# Reworking a nanobody against a bacterial peptidyl-prolyl cis-trans isomerase

The target is a bacterial peptidyl-prolyl cis-trans isomerase.

Target sequence: MYKFLVIILIALSFAACKKEEKAQKQEVTPAKPAQLKEIQIPDNVMTTDSGLQYIVLEEGNGVQPQKGQEVSAHYTGMLMSGKKFDSSYDRNEPIVFHVGVGEMIPGFDEGVFTMKTGEKRRLFIPSNLAYGEGGIPGVIPPNATLVFDVELVAVKQ

Starting nanobody, numbered sequentially from its first residue: DVQLQESGGGSVQAGGSLTLSCTASGLFVSIYSMGWYRQAPGKERELIATISSGGSPYYKDSVQGRFIITRDNTGDNTKSTVTLQMNRLKPEDTAVYYCNTRDPPFGGETWGQGTRVTVSS

Folding the sequences together gives this model.
């Protein structure tokens, strides 16, 4: 799913709101972005030694992965503004990776490593455990804290 | 699109060493994680080693202490070369070795075409 699709749709709607009225080169205010629900870090957030923060949204009762095991997880990644930048749900397929081994950004990796199958968490990942000062141009701003809602779907034997 | 180029495979006697190389080319490849996997005949592909964009390595237990993964990025962030130094090779290390990278933030994987390593007794 394209990360800017919501903005494009709003912009298209604004542009398709055509200027049938002639002589209307009036100053056009920019289209209001899709309403975003800013994310707040709750007072009861858990903080790990690395600085990763999280809350448990649903308890799991399955197995916890061991380092290097293959796992599948669903996620939705957002900026603190509430803007979604990526989601496995948009692809109808969980992401598959080896946990605890640096295949994913450190905060996501640590977060999933400590979950049990069936658990859901919201992770608040400081930039030093994510994409740092560089970010990802056009996608993740510099020094961004990332928010991930994560479900650990399965741990492969 | 990220492009991967692998090299360094071949045949060696048990106890010998080989170095595998994988160069990833593309925009911002310096922020990709990269790894090495192998597939022996009749077996599933298995993770051997990974290295984060920051250079932190992980090794599967069976190669820990024998294999060394390192990473060198160009200053313009358009190329990243990952090297797997394989020491004290055993016949059990015989496999096709694949380089892998994952497109950030959590995009699709790109796989190399594989390089064969044969370790004879």
């Amino acid at each position: 799913m394209y990360k800017f699709l919501v903005i494009i749709l709003i912009a298209l709607s604004f542009a398709a709101c055509k200027k049938e009225e002639k002589a209307q080169k009036q100053e056009v205010t920019p289209a209001k972005p899709a309403q975003l629900k800013e994310i707040q870090i709750p007072d009861n957030v858990m903080t790990t030694d690395s600085g990763l923060q999280y809350i448990v949204l649903e308890e799991g009762n399955g197995v916890q992965p061991q380092k290097g095991q293959e796992v599948s997880a669903h996620y939705t990644g957002m900026l603190m503004s509430g803007k979604k930048f990526d989601s496995s749900y948009d692809r109808n397929e969980p992401i598959v990776f080896h946990v605890g081994v640096g295949e994913m950004i450190p905060g996501f990796d640590e977060g999933v490593f400590t979950m049990k199958t069936g658990e859901k968490r919201r992770l608040f990942i400081p930039s030093n455990l994510a994409y740092g000062e560089g970010g990802i141009p056009g996608v993740i701003p510099p020094n961004a804290t990332l928010v991930f809602d994560v479900e650990l779907v399965a741990v492969k034997q | 699109d990220v492009q991967l180029q692998e090299s360094g495979g071949g045949s060696v006697q048990a106890g010998g060493s080989l170095t595998l190389s994988c160069t990833a080319s593309g925009l911002f490849v310096s922020i990709y994680s990269m790894g090495w996997y192998r597939q022996a005949p009749g077996k599933e592909r298995e993770l051997i080693a990974t290295i984060s964009s920051g250079g932190s390595p992980y090794y599967k237990d069976s190669v820990q202490g024998r294999f060394i993964i390192t990473r060198d990025n160009t200053g313009d962030n358009t190329k990243s070369t990952v090297t797997l130094q394989m020491n004290r090779l055993k016949p059990e290390d015989t496999a096709v070795y694949y380089c892998n990278t994952r497109d950030p933030p959590f995009g699709g994987e790109t796989w190399g075409q594989g390089t064969r390593v044969t370790v004879s007794s």

Structures and effects alike are computed, not measured: each effect comes from comparing how a structure prediction model scores the interfaces.

## Round 1: S33→Q with P105→D

The starting design is the first reference, the design each new version is compared with. Two replacements arrive together. In CDR1, the side chain of S33 hydrogen-bonds to the backbone of the target's E103. In CDR3, P105 rests against the target's F85, D86, Y131 and I136, and its backbone hydrogen-bonds to Y131.

The predicted effect is strongly negative, so the reference stays. The model finds no reliable placement for either new residue. Glutamine is bulkier than serine, and aspartate gives up proline's nonpolar surface; either could plausibly hurt, and this pair cannot say which does.

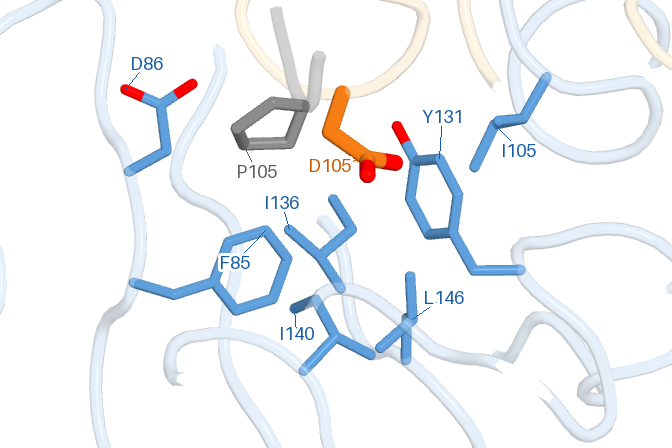
P105→D beside the target's F85, D86, Y131 and I136, with the old side chain in gray, the new one in orange and the target's residues in blue. Dashes in these pictures mark polar contacts in a single prediction; the text follows the consensus of the predictions, so the two can differ.

## Round 2: F106→E

F106, in CDR3, is the most buried-looking contact of the reference. Its ring sits among the target's Y75, I95, M104, I105, F108 and F148, and its backbone hydrogen-bonds to Y75. The replacement puts a negative charge there.

Computed binding goes down sharply, and the reference is unchanged. No trustworthy contacts can be read for E106. The likely reason is that a charged side chain is a poor match for such a greasy, aromatic pocket.

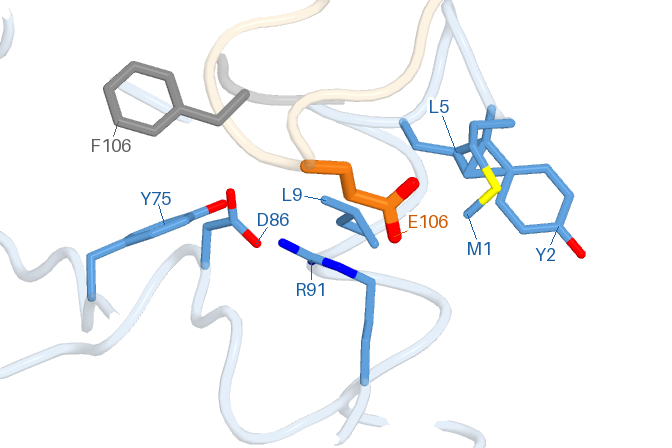
F106→E, drawn with target residues including Y75, D86 and R91.

## Round 3: F106→Y

The same phenylalanine now becomes tyrosine, a much milder replacement: the ring stays and gains a hydroxyl group.

Even so, this version is expected to be a far weaker binder, and the reference holds. Again the model does not settle on a dependable position for the new residue. Perhaps the pocket has no good place for an added polar group, though without a clear pose this remains a guess.

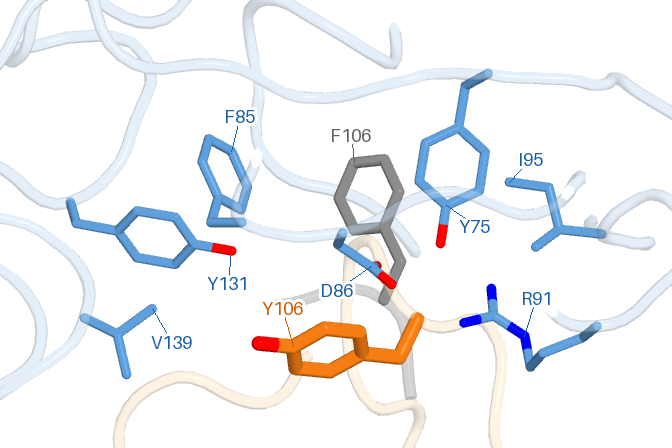
F106→Y, drawn with the target's Y75, F85, D86, R91, I95, Y131 and V139.

## Round 4: Y58→E

Y58 lies in CDR2, where its ring leans on the target's K67 and V101. Glutamate could in principle pair with the positive charge of K67, but it brings no ring to cover V101.

The result is a large predicted loss, and the design is not carried forward. The modelled position of E58 is too uncertain to interpret. The lost aromatic surface may matter more than any attraction to K67.

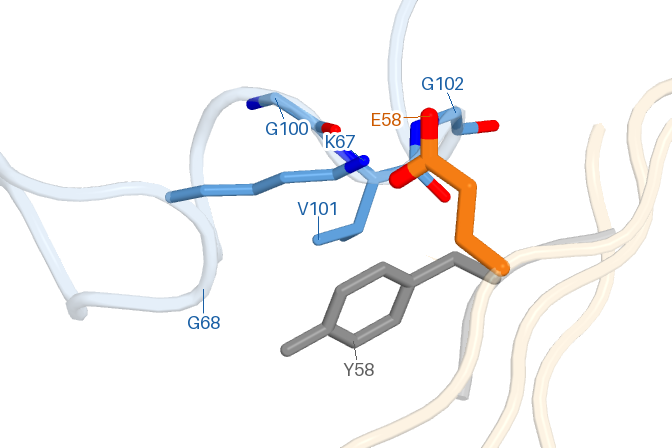
Y58→E near the target's K67, V101 and G102.

## Round 5: P104→F with P105→D

Two neighboring CDR3 prolines change at once. P104 touches the target's Y131 and I136; P105 has the contacts described in round 1. One replacement adds an aromatic ring, the other a negative charge.

The pair is computed to be favorable, and it becomes the new reference. F104 now lies against I136 and V139. D105 forms a salt bridge with the target's R91, though it also sits close to D86, which carries the same charge. The ring and the salt bridge are both plausible sources of the gain, but the two are never separated. P105→D also appeared in round 1, so it is not harmful in every setting.

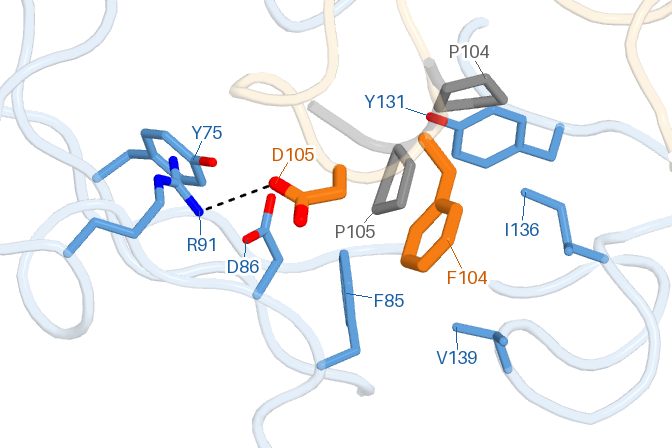
P104→F and P105→D near the target's Y131, I136, V139, D86 and R91.

## Round 6: S33→L

In the new reference, the S33 side chain hydrogen-bonds to the backbone of both G102 and E103 on the target. Leucine is larger and nonpolar.

Computed binding drops heavily, and the reference stays. L33 has no position the model is sure of. A leucine side chain cannot form hydrogen bonds, which probably accounts for at least part of the loss.

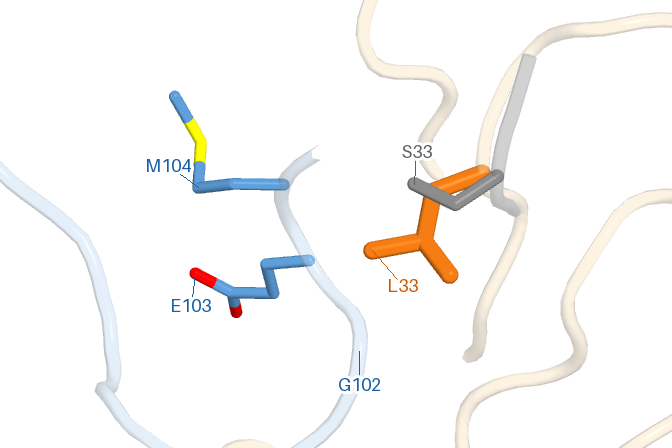
S33→L facing the target's G102, E103 and M104.

## Round 7: D103→R

D103 is a CDR3 residue with no lasting contact to the target. The replacement reverses its charge and makes it much longer.

The predicted effect is positive, and R103 is carried forward. The arginine itself only grazes the target's Y131 and I136, while the whole pose shifts. I31 now meets Y131, and Y37 both packs against and hydrogen-bonds to H98; in exchange, L47 leaves V101, and F104 leaves I136 and V139. The gain may come through this rearrangement, since the arginine's own contacts are too thin to explain it.

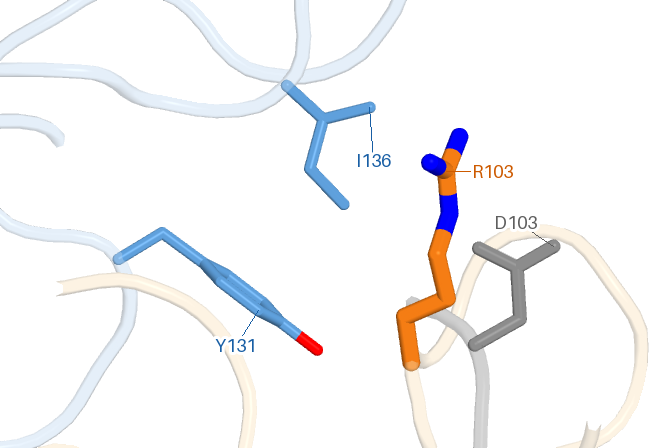
D103→R beside the target's Y131 and I136.

## Round 8: G107→R

G107, near the end of CDR3, makes only light contact with the target's Y75, D86, R91 and I95. The replacement swaps the smallest residue for one of the largest.

This is computed to be very unfavorable, and the reference remains. R107 finds no stable partner on the target, and Y37 loses its contacts with H98. A likely reason is size: a long side chain may not fit where glycine sits close to the target.

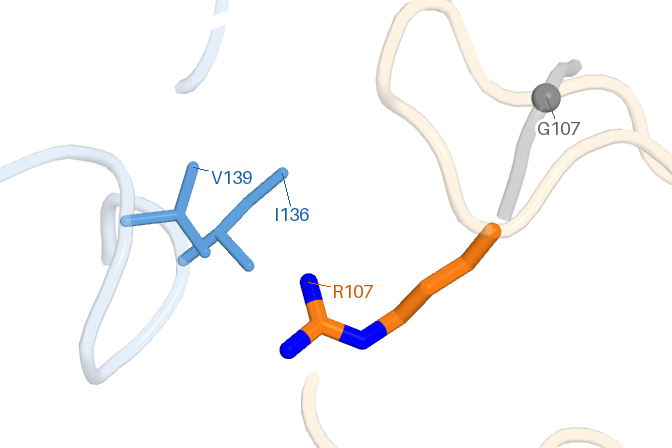
G107→R, drawn with the target's I136 and V139.

## Round 9: Y32→R with R102→Y

Y32, in CDR1, packs against the target's Y131. R102, in CDR3, hydrogen-bonds to the backbone of V96, lies along F97, E103 and M104, and forms a salt bridge with E103. The two replacements move the positive charge from one site to the other.

The double mutant is expected to be a much weaker binder and is set aside. Neither new residue is placed with confidence. Tyrosine at 102 cannot supply the charge that pairs with E103, a plausible cause, but the change at Y32 may contribute too.

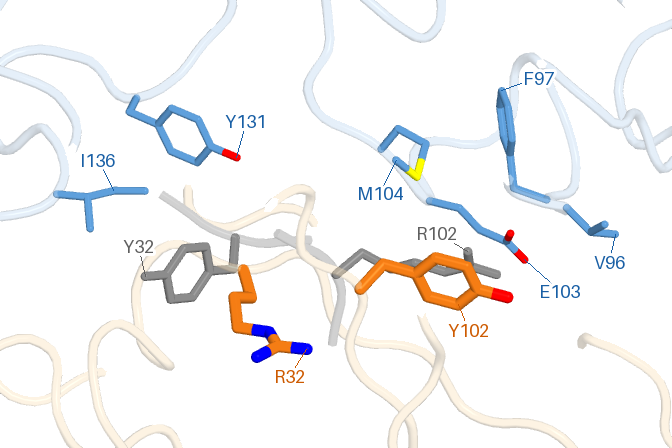
Y32→R and R102→Y near the target's Y131, I136, V96, F97, E103 and M104.

## Round 10: R102→K

Here the same arginine becomes lysine, which keeps the positive charge on a different side chain.

The model predicts a gain, and K102 joins the reference. Lysine reproduces every listed contact of the arginine, including the salt bridge with E103. Elsewhere, S33 loses its hydrogen bond to the backbone of E103, and Y37 loses its own to H98. Keeping the charge explains why the site tolerates lysine; the contacts do not show why lysine comes out ahead.

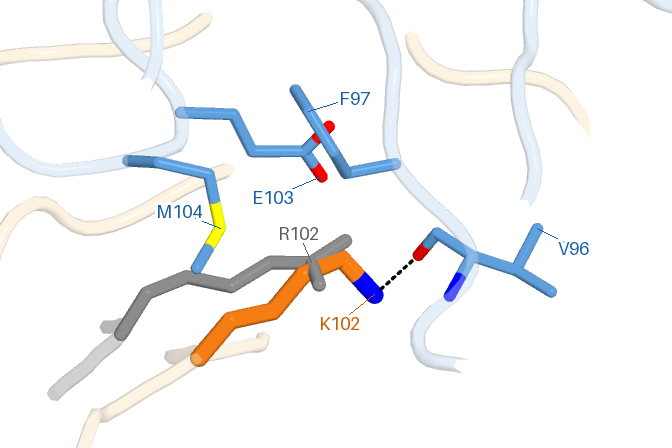
R102→K with the target's V96, F97, E103 and M104.

## Round 11: F104→P

By now F104 has settled among the target's Y75, M104, I105, F108 and F148, much the same pocket that F106 filled in the starting design. The replacement restores the original proline at this position, leaving the other changes in place.

Predicted binding falls steeply, and F104 is kept. P104 gets no reliable pose. Proline is smaller and has no aromatic ring, so it probably leaves the pocket poorly filled.

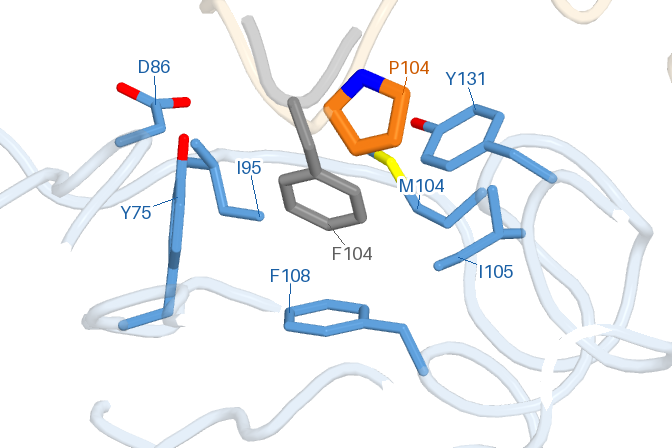
F104→P near the target's Y75, M104, I105, F108 and Y131.

## Round 12: T50→K

T50, in CDR2, uses its side chain to hydrogen-bond to the backbone of V101 and also touches E103. Lysine adds length and a positive charge close to that glutamate.

The change is strongly unfavorable by prediction, and the reference does not move. K50 does form a salt bridge with E103, but K102 loses the one it had, and the bond to V101 disappears. It seems the new lysine competes for a partner already in use rather than adding a fresh one.

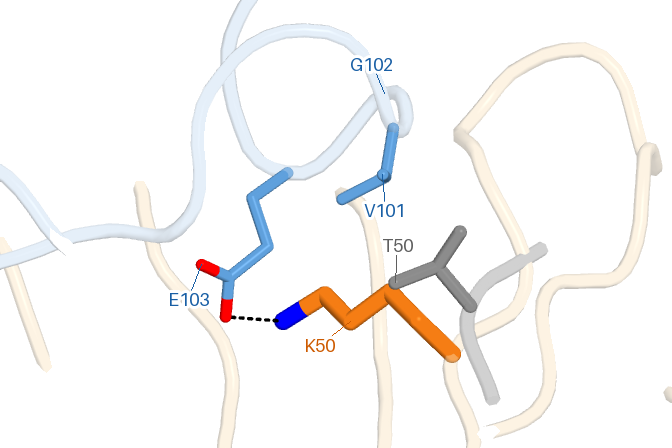
T50→K beside the target's V101, G102 and E103.

## Round 13: F106→G

With F104 in the aromatic pocket, F106 now touches only V139 on the target. Glycine removes the side chain altogether.

The predicted effect is positive, and G106 enters the reference. The backbone at 106 now hydrogen-bonds to D86 and R91, and F104 adds contact with Y131. A reasonable inference is that the second ring has become dispensable, and that losing it lets the backbone come close. Rounds 2 and 3 tested this position while F106 still filled the pocket, so they asked a different question.

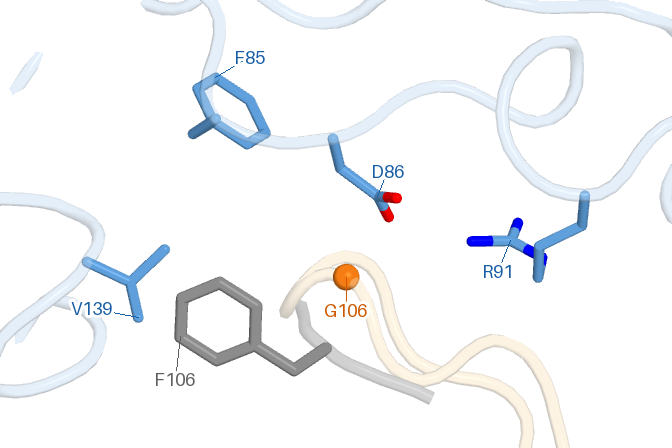
F106→G near the target's F85, D86, R91 and V139.

## Round 14: K102→L

K102 has the contacts described in round 10, centered on its salt bridge with E103. Leucine is nonpolar and uncharged.

A large predicted loss follows, and K102 stays. The model offers no firm placement for L102. The missing charge is the likeliest reason, in keeping with the outcomes for tyrosine and lysine here.

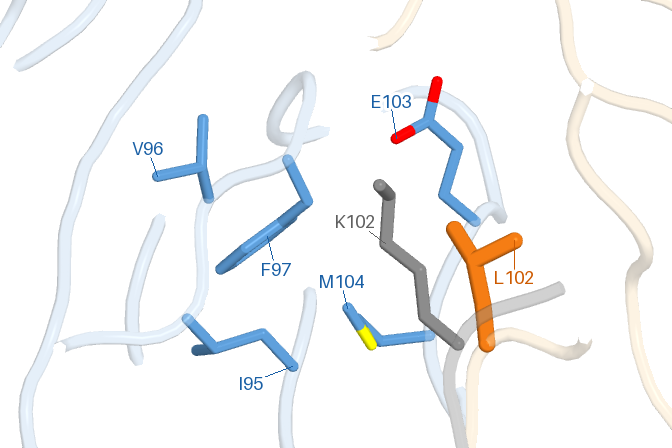
K102→L with the target's I95, V96, F97, E103 and M104.

## Round 15: F104→T with G106→E

F104 fills the pocket formed by Y75, M104, I105, F108, Y131 and F148, while the backbone of G106 hydrogen-bonds to D86 and R91. Together, the replacements remove the ring and add a negative charge.

The pair is computed to bind far more weakly, and the reference is retained. Neither residue has a pose worth interpreting. Threonine is too small to replace the ring, and glutamate could be repelled by D86; their shares cannot be separated.

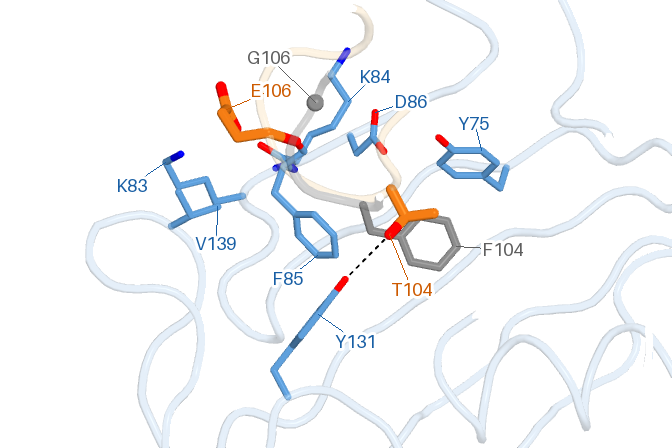
F104→T and G106→E near the target's Y75, F85, D86, Y131 and V139.

## Round 16: G106→N

Asparagine tests the same glycine alone, with a modest, polar and uncharged side chain.

It is expected to be a weaker binder, though the loss is less severe than in most unfavorable rounds, and G106 remains. N106 only brushes F85, D86 and R91, without the backbone hydrogen bonds. F104 gains contacts with I95 and Y131, and D105 with V139, but I31 loses I136 and K102 loses its bond to the V96 backbone. Even a modest side chain may hold the backbone away from D86 and R91.

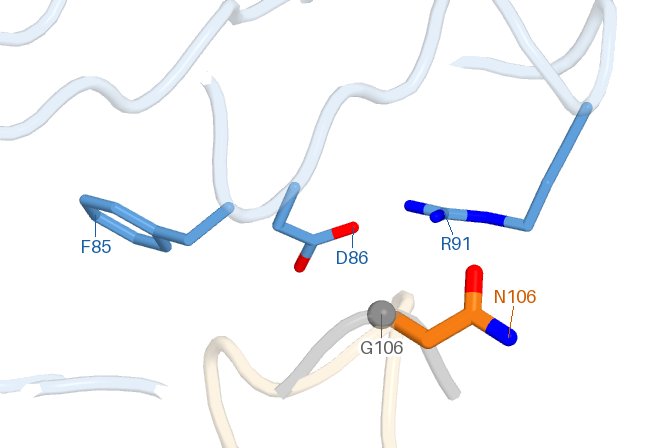
G106→N beside the target's F85, D86 and R91.

## Round 17: S33→K with G107→D

S33 hydrogen-bonds through its side chain to the backbone of G102, and G107 sits at the tight end of CDR3. Both replacements are larger and charged.

Computed binding goes down by a wide margin, and the reference stands. No dependable contacts emerge for either residue. Added bulk could be at fault at both sites, but the pair does not show which matters more.

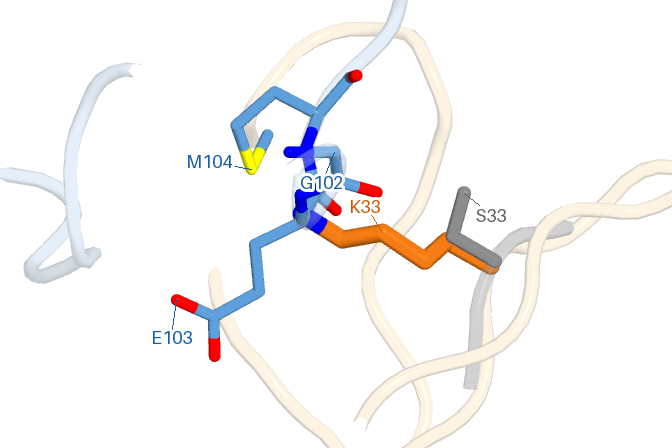
S33→K facing the target's G102, E103 and M104.

## The final design and what this target wants

The best design overall is the one from round 13, predicted to bind far more strongly than the start. It carries R102→K, D103→R, P104→F, P105→D and F106→G.

Final nanobody: DVQLQESGGGSVQAGGSLTLSCTASGLFVSIYSMGWYRQAPGKERELIATISSGGSPYYKDSVQGRFIITRDNTGDNTKSTVTLQMNRLKPEDTAVYYCNTKRFDGGGETWGQGTRVTVSS

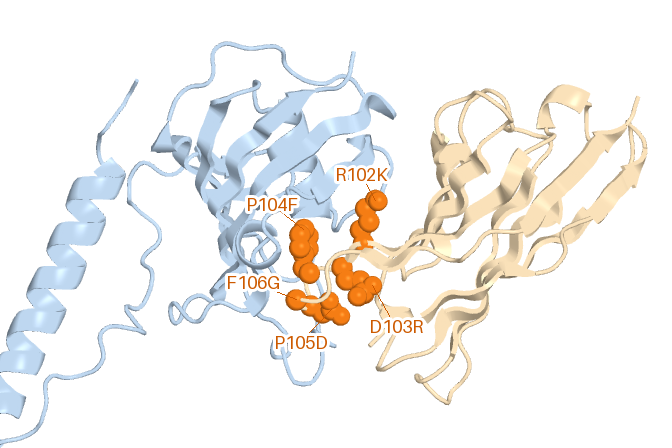
The whole final complex, with the target in pale blue, the binder in pale orange and the side chains that differ from the start as orange spheres.

The predictions favor one aromatic ring from CDR3 in the pocket lined by Y75, M104, I105, F108 and F148. Phenylalanine at 104 fills it in the final design, and proline there is predicted to be much worse. Once 104 does this job, 106 is best left as glycine, whose backbone can reach D86 and R91; asparagine costs binding in the model.

Position 102 needs a positive charge to face E103. Lysine and arginine both serve, with lysine ahead, while leucine alone and tyrosine in a pair fare badly. A further lysine at 50 is unfavorable, so threonine, with its bond to the V101 backbone, is the better choice.

At 33, the small, polar serine suits the backbone around G102 and E103. Leucine alone is predicted to be harmful; glutamine and lysine failed only alongside other changes. At 58, tyrosine is favored over glutamate against K67 and V101. Glycine at 107 should probably stay, since arginine is strongly unfavorable there, and aspartate was tested only in a pair.

Two gains deserve more caution. Arginine at 103 helps in the model without strong contacts of its own, and aspartate at 105 was favorable only together with F104, so its separate value is unknown. Overall, the predictions warn against charge in the aromatic pocket, bulk where CDR3 runs close to the target, and a second positive group competing for E103.